Designing a minibinder against a Comamonadaceae response regulator

The site on this target, a response regulator transcription factor from Comamonadaceae, mixed greasy side chains with charged groups and exposed loop backbone. Burying nonpolar surface is generally favorable, but polar groups stripped of water need new partners, and a binder had to meet both demands at once.

Target sequence: MRPSREGLLAVDVLLVEDLRNVQAAMVDMLHGLGDYRVVATISTEAEALAWLDQHPGAWGLAVIDLVLDQGSGMSVIMRCRKTAPDARVVVFSNFVSPVIRAHCLKLGADAAFDKNSELSEFAEYCAHLSPHAKRPQPSA

The starting design was a 69-residue minibinder that laid two helices across the site.

Starting sequence: MFSLEKWREILEDGSPRKRYIMKKLEEILEDNPDISPEELVREFRKAIREFRRRRRRRRRRRRRRRRRR

The two are predicted to dock like this:
């Protein structure tokens, strides 16, 4: 099964999540779902905004929790769209209601999932996204 | 292999804070359907700070009552 995927670059992931044990579990899950490489794990709004400003084009997927240590993930969604318009932005947060999901999409997220009830949906989205991730440069 | 039961246990630690704050976010959006992004971020940050301050005030009140009155 393995030769077909080794010719593609991993999708670099920005993970914005404030709880360390959730960070660790999500890194493990993302690595198991496809060719993902978590390149940053960030727990505050301020650090996320600074990282995005300093690393334009350095990631293909952002996974964002709306409630952060000292800050909001809502602003991070908007900065992701501003700094990497071709990348994918997914909200993965606790207690995502329909009105919250709709608003996240309005702000520029590509999808939003509830950690408590939509883990399978999040995982399926990421598994399908990996085949449709930004194409690597053609090999010489 | 990663199980749903283990996932739920991992989420429990932050669940009351996340529930309170996300409920506040839902209320803000329902009460203000045309809220600007800037105002929304400001109100959501305020809700996060208020949760932290309420928790700190409860701890201080309990210590003062135990020490004396």
């Amino acid at each position: 099964m393995r030769p077909s995927r080794e010719g593609l670059l991993a999708v670099d992931v920005l993970l914005v999540e404030d709880l360390r044990n959730v960070q660790a579990a999500m890194v493990d899950m993302l690595h198991g779902l496809g060719d993902y490489r978590v390149v940053a794990t960030i727990s505050t709004e301020a650090e996320a905004l600074a990282w995005l400003d300093q690393h334009p084009g350095a990631w293909g997927l952002a996974v964002i929790d709306l409630v952060l240590d000292q800050g909001s993930g809502m602003s991070v969604i908007m900065r992701c769209r501003k700094t990497a318009p071709d990348a994918r932005v997914v909200v993965f947060s606790n207690f995502v209601s329909p009105v919250i999901r709709a608003h996240c999409l309005k702000l520029g997220a590509d999808a939003a999932f509830d950690k408590n009830s939509e883990l399978s949906e999040f995982a399926e989205y990421c598994a399908h996204l990996s085949p449709h991730a930004k194409r690597p440069q053609p090999s010489a | 292999m990663f199980s749903l039961e283990k996932w739920r246990e991992i989420l429990e630690d932050g669940s009351p804070r996340k529930r309170y704050i996300m409920k506040k976010l839902e209320e803000i959006l329902e009460d203000n359907p045309d809220i600007s992004p800037e105002e929304l971020v400001r109100e959501f940050r305020k809700a996060i700070r208020e949760f932290r301050r309420r928790r700190r005030r409860r701890r201080r009140r309990r210590r003062r009552r135990r020490r004396r009155r």

Nothing was measured in a lab, and every structure and effect described here was a computed prediction. In each step, a script applied several replacements to the current lead, the best design up to that point.

Binding was evaluated first for R19->E/F44->L, which was predicted neither to help nor to hurt appreciably. Binder position 19 rested against target F95 with either charge. Binder F44 had touched target L66, V67 and S72, while the smaller leucine reached only S72, a loss that seemed tolerable. The starting design remained the current lead.

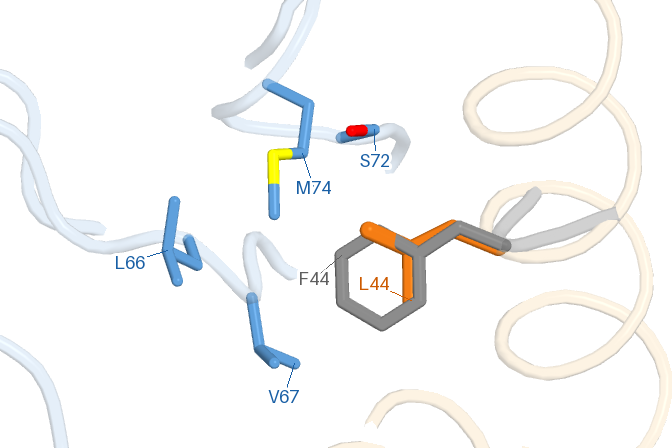
F44->L near target L66, V67, S72 and M74, with the old side chain in gray, the new one in orange and target residues in blue. The close-ups each come from a single predicted structure, whose polar contacts are dashed; the text goes by what most predictions agree on, which may be fewer bonds.

Step 2 logged I10->M/E26->A/R63->H, and predicted affinity was roughly maintained. Methionine at binder position 10 kept target N21 and traded V22 for A25. Binder A26 kept target I100 but lost V99, and position 63 had no lasting contact in either form. None of these replacements was carried forward.

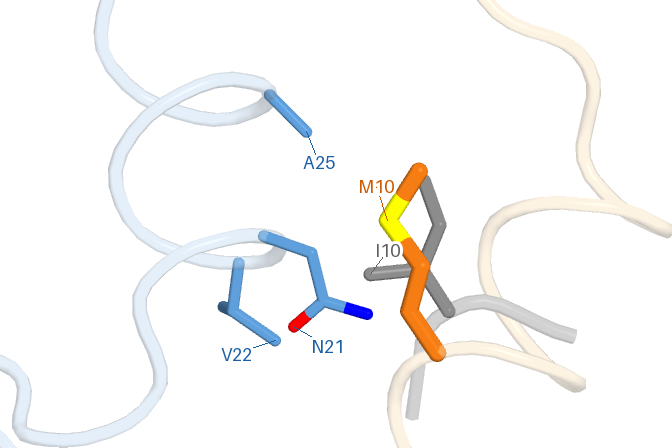
I10->M beside target N21, V22 and A25.

The entry for M22->H/E26->Q/R52->Q listed the computed effect on binding as unfavorable. Binder M22 had nestled among target L66, V67, N94, F95, V96 and I100. Histidine hydrogen-bonded to target S93 and the N94 backbone but gave up V96 and I100, possibly a poor exchange in so nonpolar a pocket. Binder Q26 bonded to target S97, Q52 made no steady contact, and binder W7 lost part of its hold. The current lead stood.

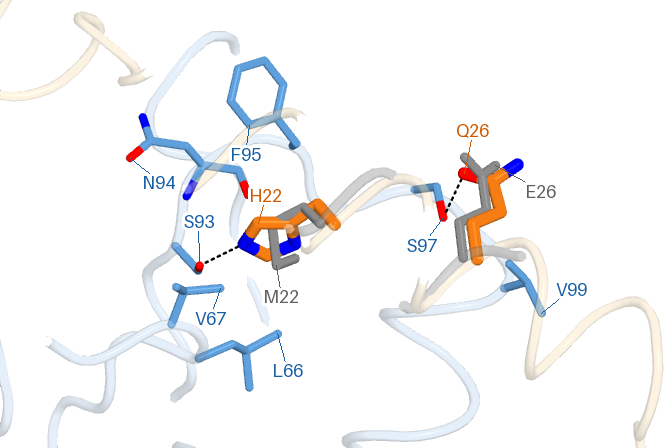
M22->H/E26->Q among target L66, V67, S93, N94, F95, S97 and V99.

Step 4 modeled W7->K/M22->L/K24->N, which appeared to impair predicted binding. Binder W7 had lain against target A25, M26, M29, F92, K115 and L119 and hydrogen-bonded to the K115 backbone. Lysine retained only L119. Binder L22 lost target N94 and V96, while position 24 stayed off the interface. Removing the broad indole ring was a likely cost, although the leucine may have contributed, and the set was dropped.

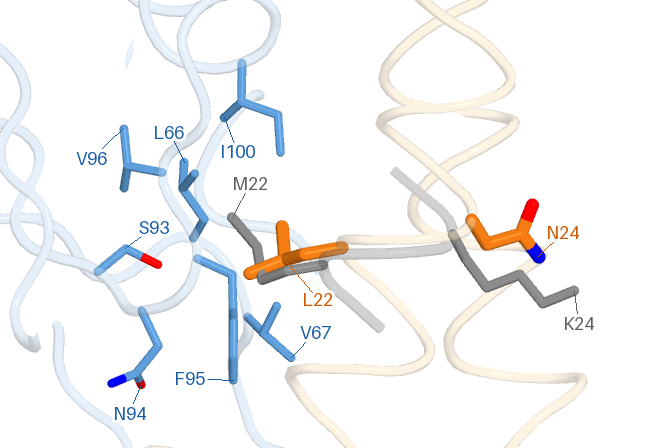
M22->L/K24->N with target L66, V67, N94, F95, V96 and I100.

For binding to the target, E26->S/R45->N was predicted to be about neutral. Serine exchanged binder E26's contacts with target V99 and I100 for a hydrogen bond to target S97. Binder R45 had formed a salt bridge with target E45, which asparagine only grazed. Either that bridge was worth little or the serine compensated. The current lead did not change.

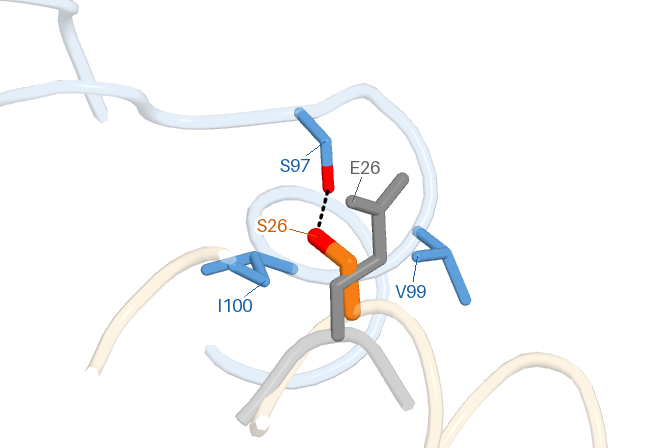
E26->S next to target S97, V99 and I100.

Binding was next evaluated for L29->Y/I48->H, which hurt it in the prediction. Binder L29 had fitted against target V99, I100 and H103, and the flat, longer tyrosine lost I100. Binder H48 left target G71 to touch D69 and hydrogen-bond to the L68 backbone. A poorer fit at either position could have been responsible, and neither replacement was kept.

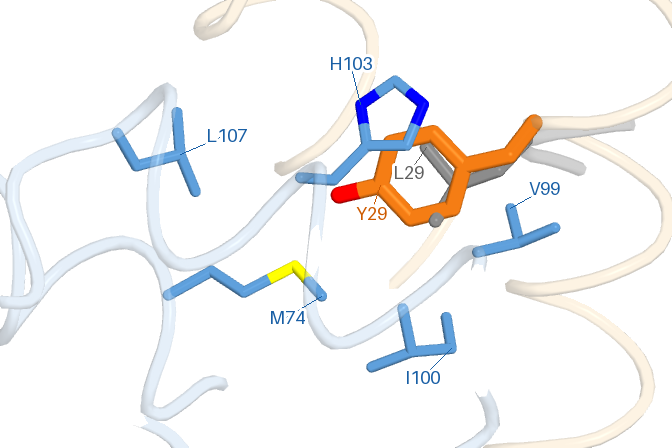
L29->Y with target M74, V99, I100, H103 and L107.

Step 7 logged R17->N/I48->V, and expected affinity worsened. The short, neutral asparagine lost binder R17's salt bridge to target D18, and valine at binder position 48 no longer reached target G71. Each removed an interaction and supplied nothing in return, so both may have cost something. The starting design stayed in place.

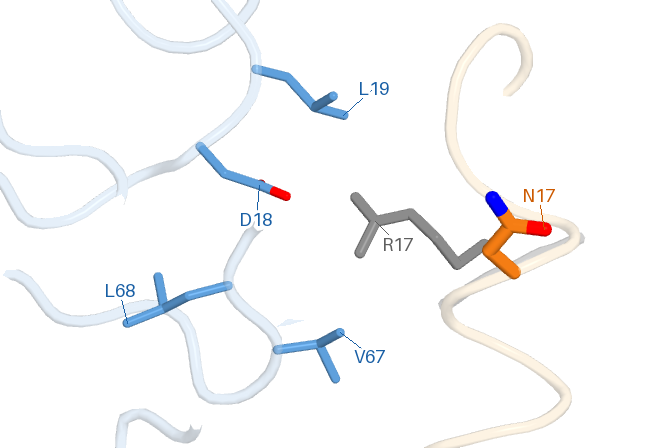
R17->N near target D18, L19, V67 and L68.

The entry for G14->A/V41->L/R45->Y gave the predicted effect on binding as favorable. Binder A14 set a methyl group against target L19, which glycine had only brushed. Binder L41 kept target S75 but not M74, which binder F44 now touched. Binder Y45 replaced the salt bridge to target E45 with a hydrogen bond and lay against target E45 and G71. Closer surface coverage plausibly helped, though no single replacement could be credited. This design became the current lead.

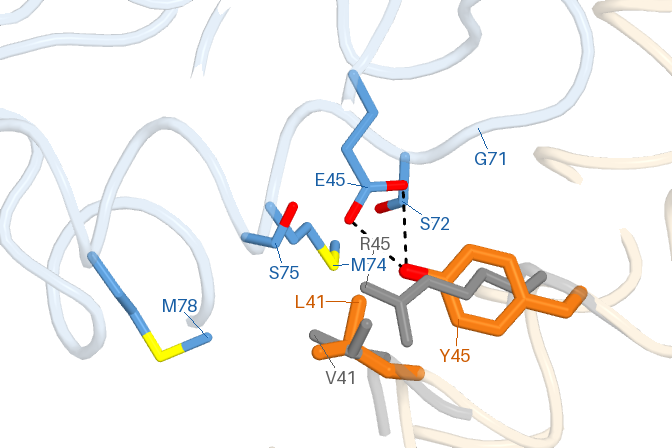
V41->L/R45->Y with target E45, G71, S72, M74, S75 and M78.

Step 9 modeled K18->Q/F44->D, which appeared to weaken computed binding. Binder K18 had formed salt bridges with target E17, D18 and D65 and a hydrogen bond to the V67 backbone. Glutamine bonded to target N94 but offered the acids no countercharge. Binder D44 hydrogen-bonded to target S72 while abandoning the nonpolar V67 and M74. Both changes looked costly, and both were discarded.

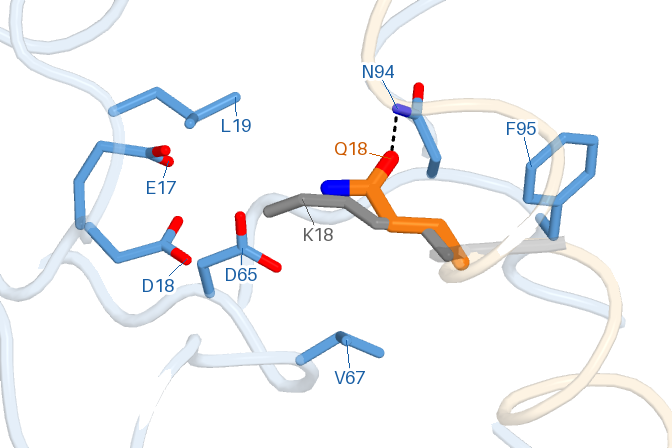
K18->Q among target E17, D18, D65, V67, N94 and F95.

For binding, K18->T/F44->W was predicted to be detrimental. Binder T18 stayed against target V67, N94 and F95 but lost the salt bridges. Binder W44 preserved the phenylalanine's contacts and added target L66. Since packing at position 44 survived this time, the missing lysine charge was the likelier cause. The current lead was retained.

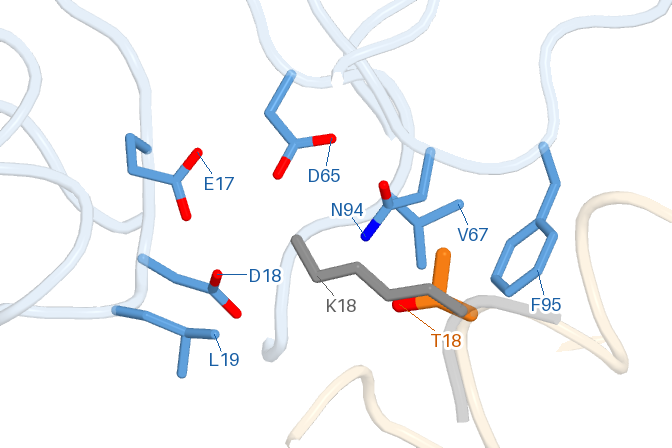
K18->T among target E17, D18, D65, V67, N94 and F95.

Binding was evaluated for A14->S/M22->Y/L29->I, which was predicted to hurt it severely. Binder S14 drew back from target L19, and binder Y22 and I29 both lost target I100. Like histidine before it, the tyrosine hydrogen-bonded to target S93, again suggesting that a rigid polar ring was a poor substitute for flexible methionine. Binder L25 also lost target M74, so several packing defects may have added up. Nothing was carried forward.

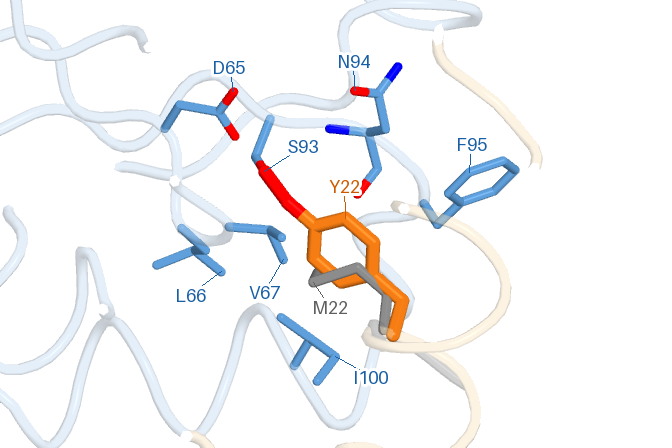
M22->Y with target D65, L66, V67, S93, N94, F95 and I100.

Step 12 logged D34->N/L41->W, and modeled affinity worsened. Binder N34, in the connecting loop, just grazed target K106. Tryptophan at binder position 41 kept target S75 and added M74 and M78. These added contacts did not explain the decline, and the pair was set aside.

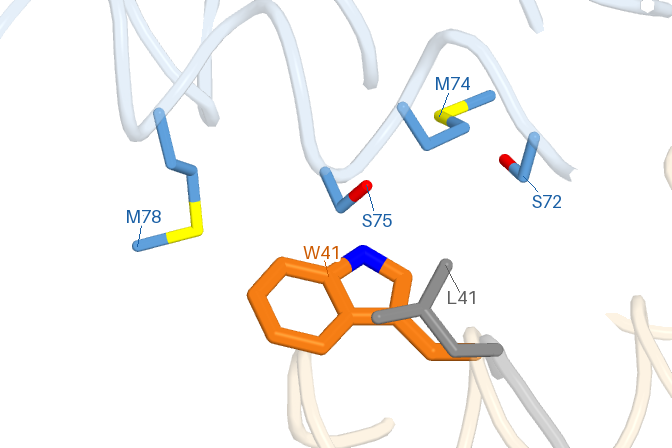
L41->W beside target S72, M74, S75 and M78.

The entry for R17->E/L29->Y/I35->L listed the predicted effect on binding as strongly unfavorable. Glutamate at binder position 17 lost the bridge to target D18 and may have been repelled by that acidic region. Binder Y29 again missed target I100, and binder L35 lost a marginal contact with target H103. Charge reversal on top of poorer packing could account for the size of the drop. The current lead stood.

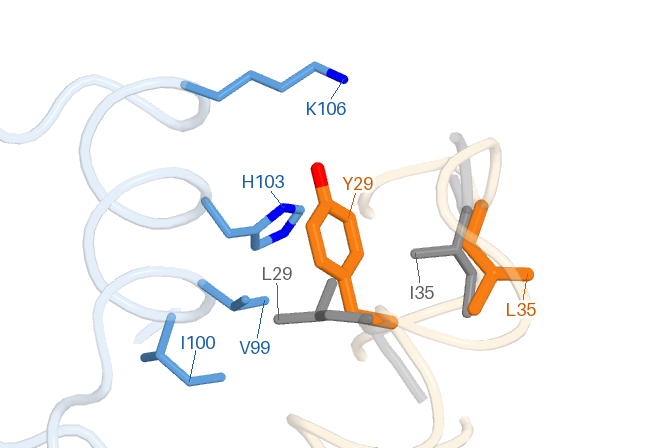
L29->Y/I35->L near target V99, I100, H103 and K106.

Step 14 modeled R19->L/L29->Y/F44->M, which appeared to impair predicted binding. Binder L19 still touched target F95, but binder Y29 lost target I100, and binder M44 and L25 lost target M74. Tyrosine at position 29 had accompanied a decline each time it appeared, making it the main suspect, though it was never tested alone. The set was not kept.

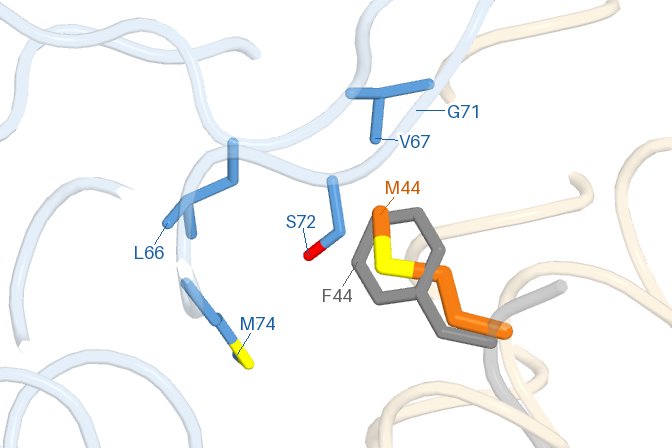
F44->M with target L66, V67, G71, S72 and M74.

For binding to the target, L40->V/I48->Q was computed to be beneficial. Binder V40 kept target M74 and added H103. Binder I48 had simply leaned on target Q70 and G71, whereas glutamine hydrogen-bonded to the backbone of target L68 and G71. An amide can both donate and accept hydrogen bonds, which probably suited this loop, although its share could not be separated from the valine's. Both replacements entered the current lead.

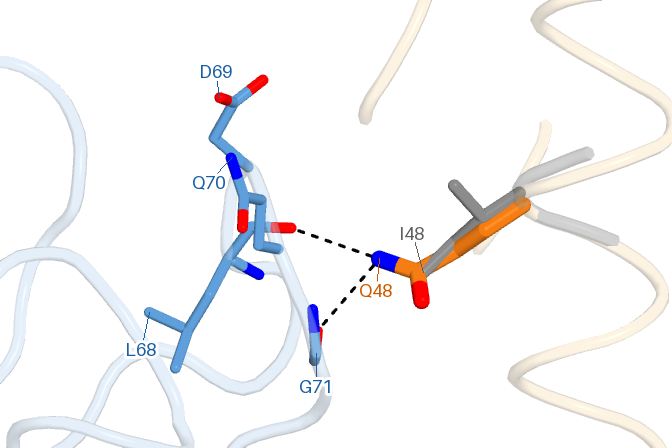
I48->Q beside target L68, D69, Q70 and G71.

Binding was evaluated for I21->V/L41->I/Q48->F, which was expected to hurt it. Binder V21 still met target V67. In the current lead, binder L41 spanned target M74, S75 and M78, but isoleucine reached only M74. Binder F48, whose side chain could not replace the backbone hydrogen bonds, merely skimmed the target loop. Either loss could have mattered, and the replacements were dropped.

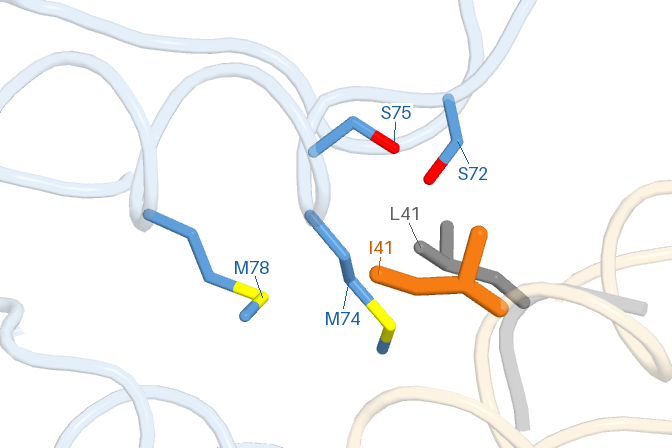
L41->I near target S72, M74, S75 and M78.

Step 17 logged E5->L/L29->A, and predicted affinity worsened. Binder position 5 lay off the interface before and after. Alanine at binder position 29 kept target V99 but fell short of I100 and H103, and binder L25 also lost target I100. The shortened side chain was the likely cause, and the current lead was unchanged.

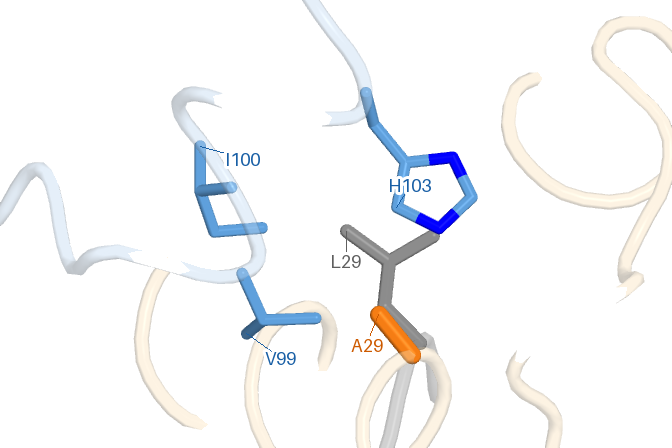
L29->A with target V99, I100 and H103.

The best design overall came from step 15 and carried G14->A/L40->V/V41->L/R45->Y/I48->Q. It was predicted to bind better than the start, and its interface was modeled with confidence.

Final sequence: MFSLEKWREILEDASPRKRYIMKKLEEILEDNPDISPEEVLREFYKAQREFRRRRRRRRRRRRRRRRRR

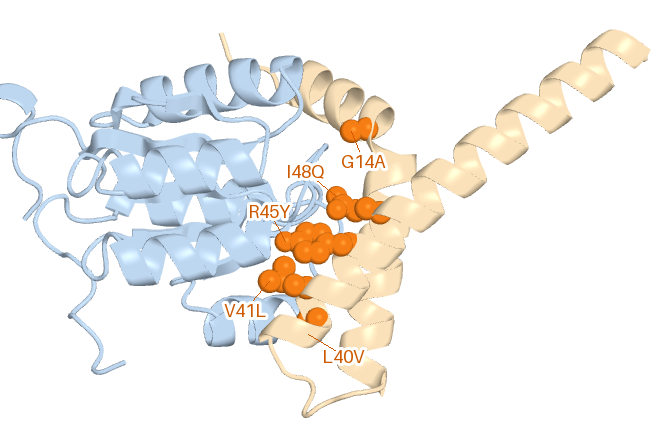
The whole final complex, with the target in pale blue, the binder in pale orange and side chains that differ from the start as orange spheres.

Because replacements always came in groups, the preferences at individual positions remained inferences. On the binder's first helix, the predictions favored a large aromatic, W7, against target M26, F92 and L119, and positive charges, R17 and K18, facing the target's acidic cluster of E17, D18 and D65. They also favored flexible, nonpolar M22 in the pocket running from target L66 to I100, and L29 against target V99, I100 and H103. Alanine at binder position 14 belonged to a favorable set.

On the binder's second helix, the predictions favored moderately sized aliphatic residues, V40 and L41, near target M74, with F44 alongside, although leucine had been tolerated at 44. Side chains able to hydrogen-bond completed the interface, with binder Y45 meeting target E45 and binder Q48 the backbone of target L68 and G71. Binder positions 10, 19 and 26 accepted some variation.

The predictions argued against removing the binder's ring at position 7, neutralizing or reversing the charge at 17, neutralizing 18, placing polar rings at 22, exchanging leucine at 29 for tyrosine, isoleucine or alanine, and putting tryptophan or isoleucine at 41. They favored adding hydrogen bonds where the existing nonpolar packing and the salt bridges to the acidic cluster could stay largely intact.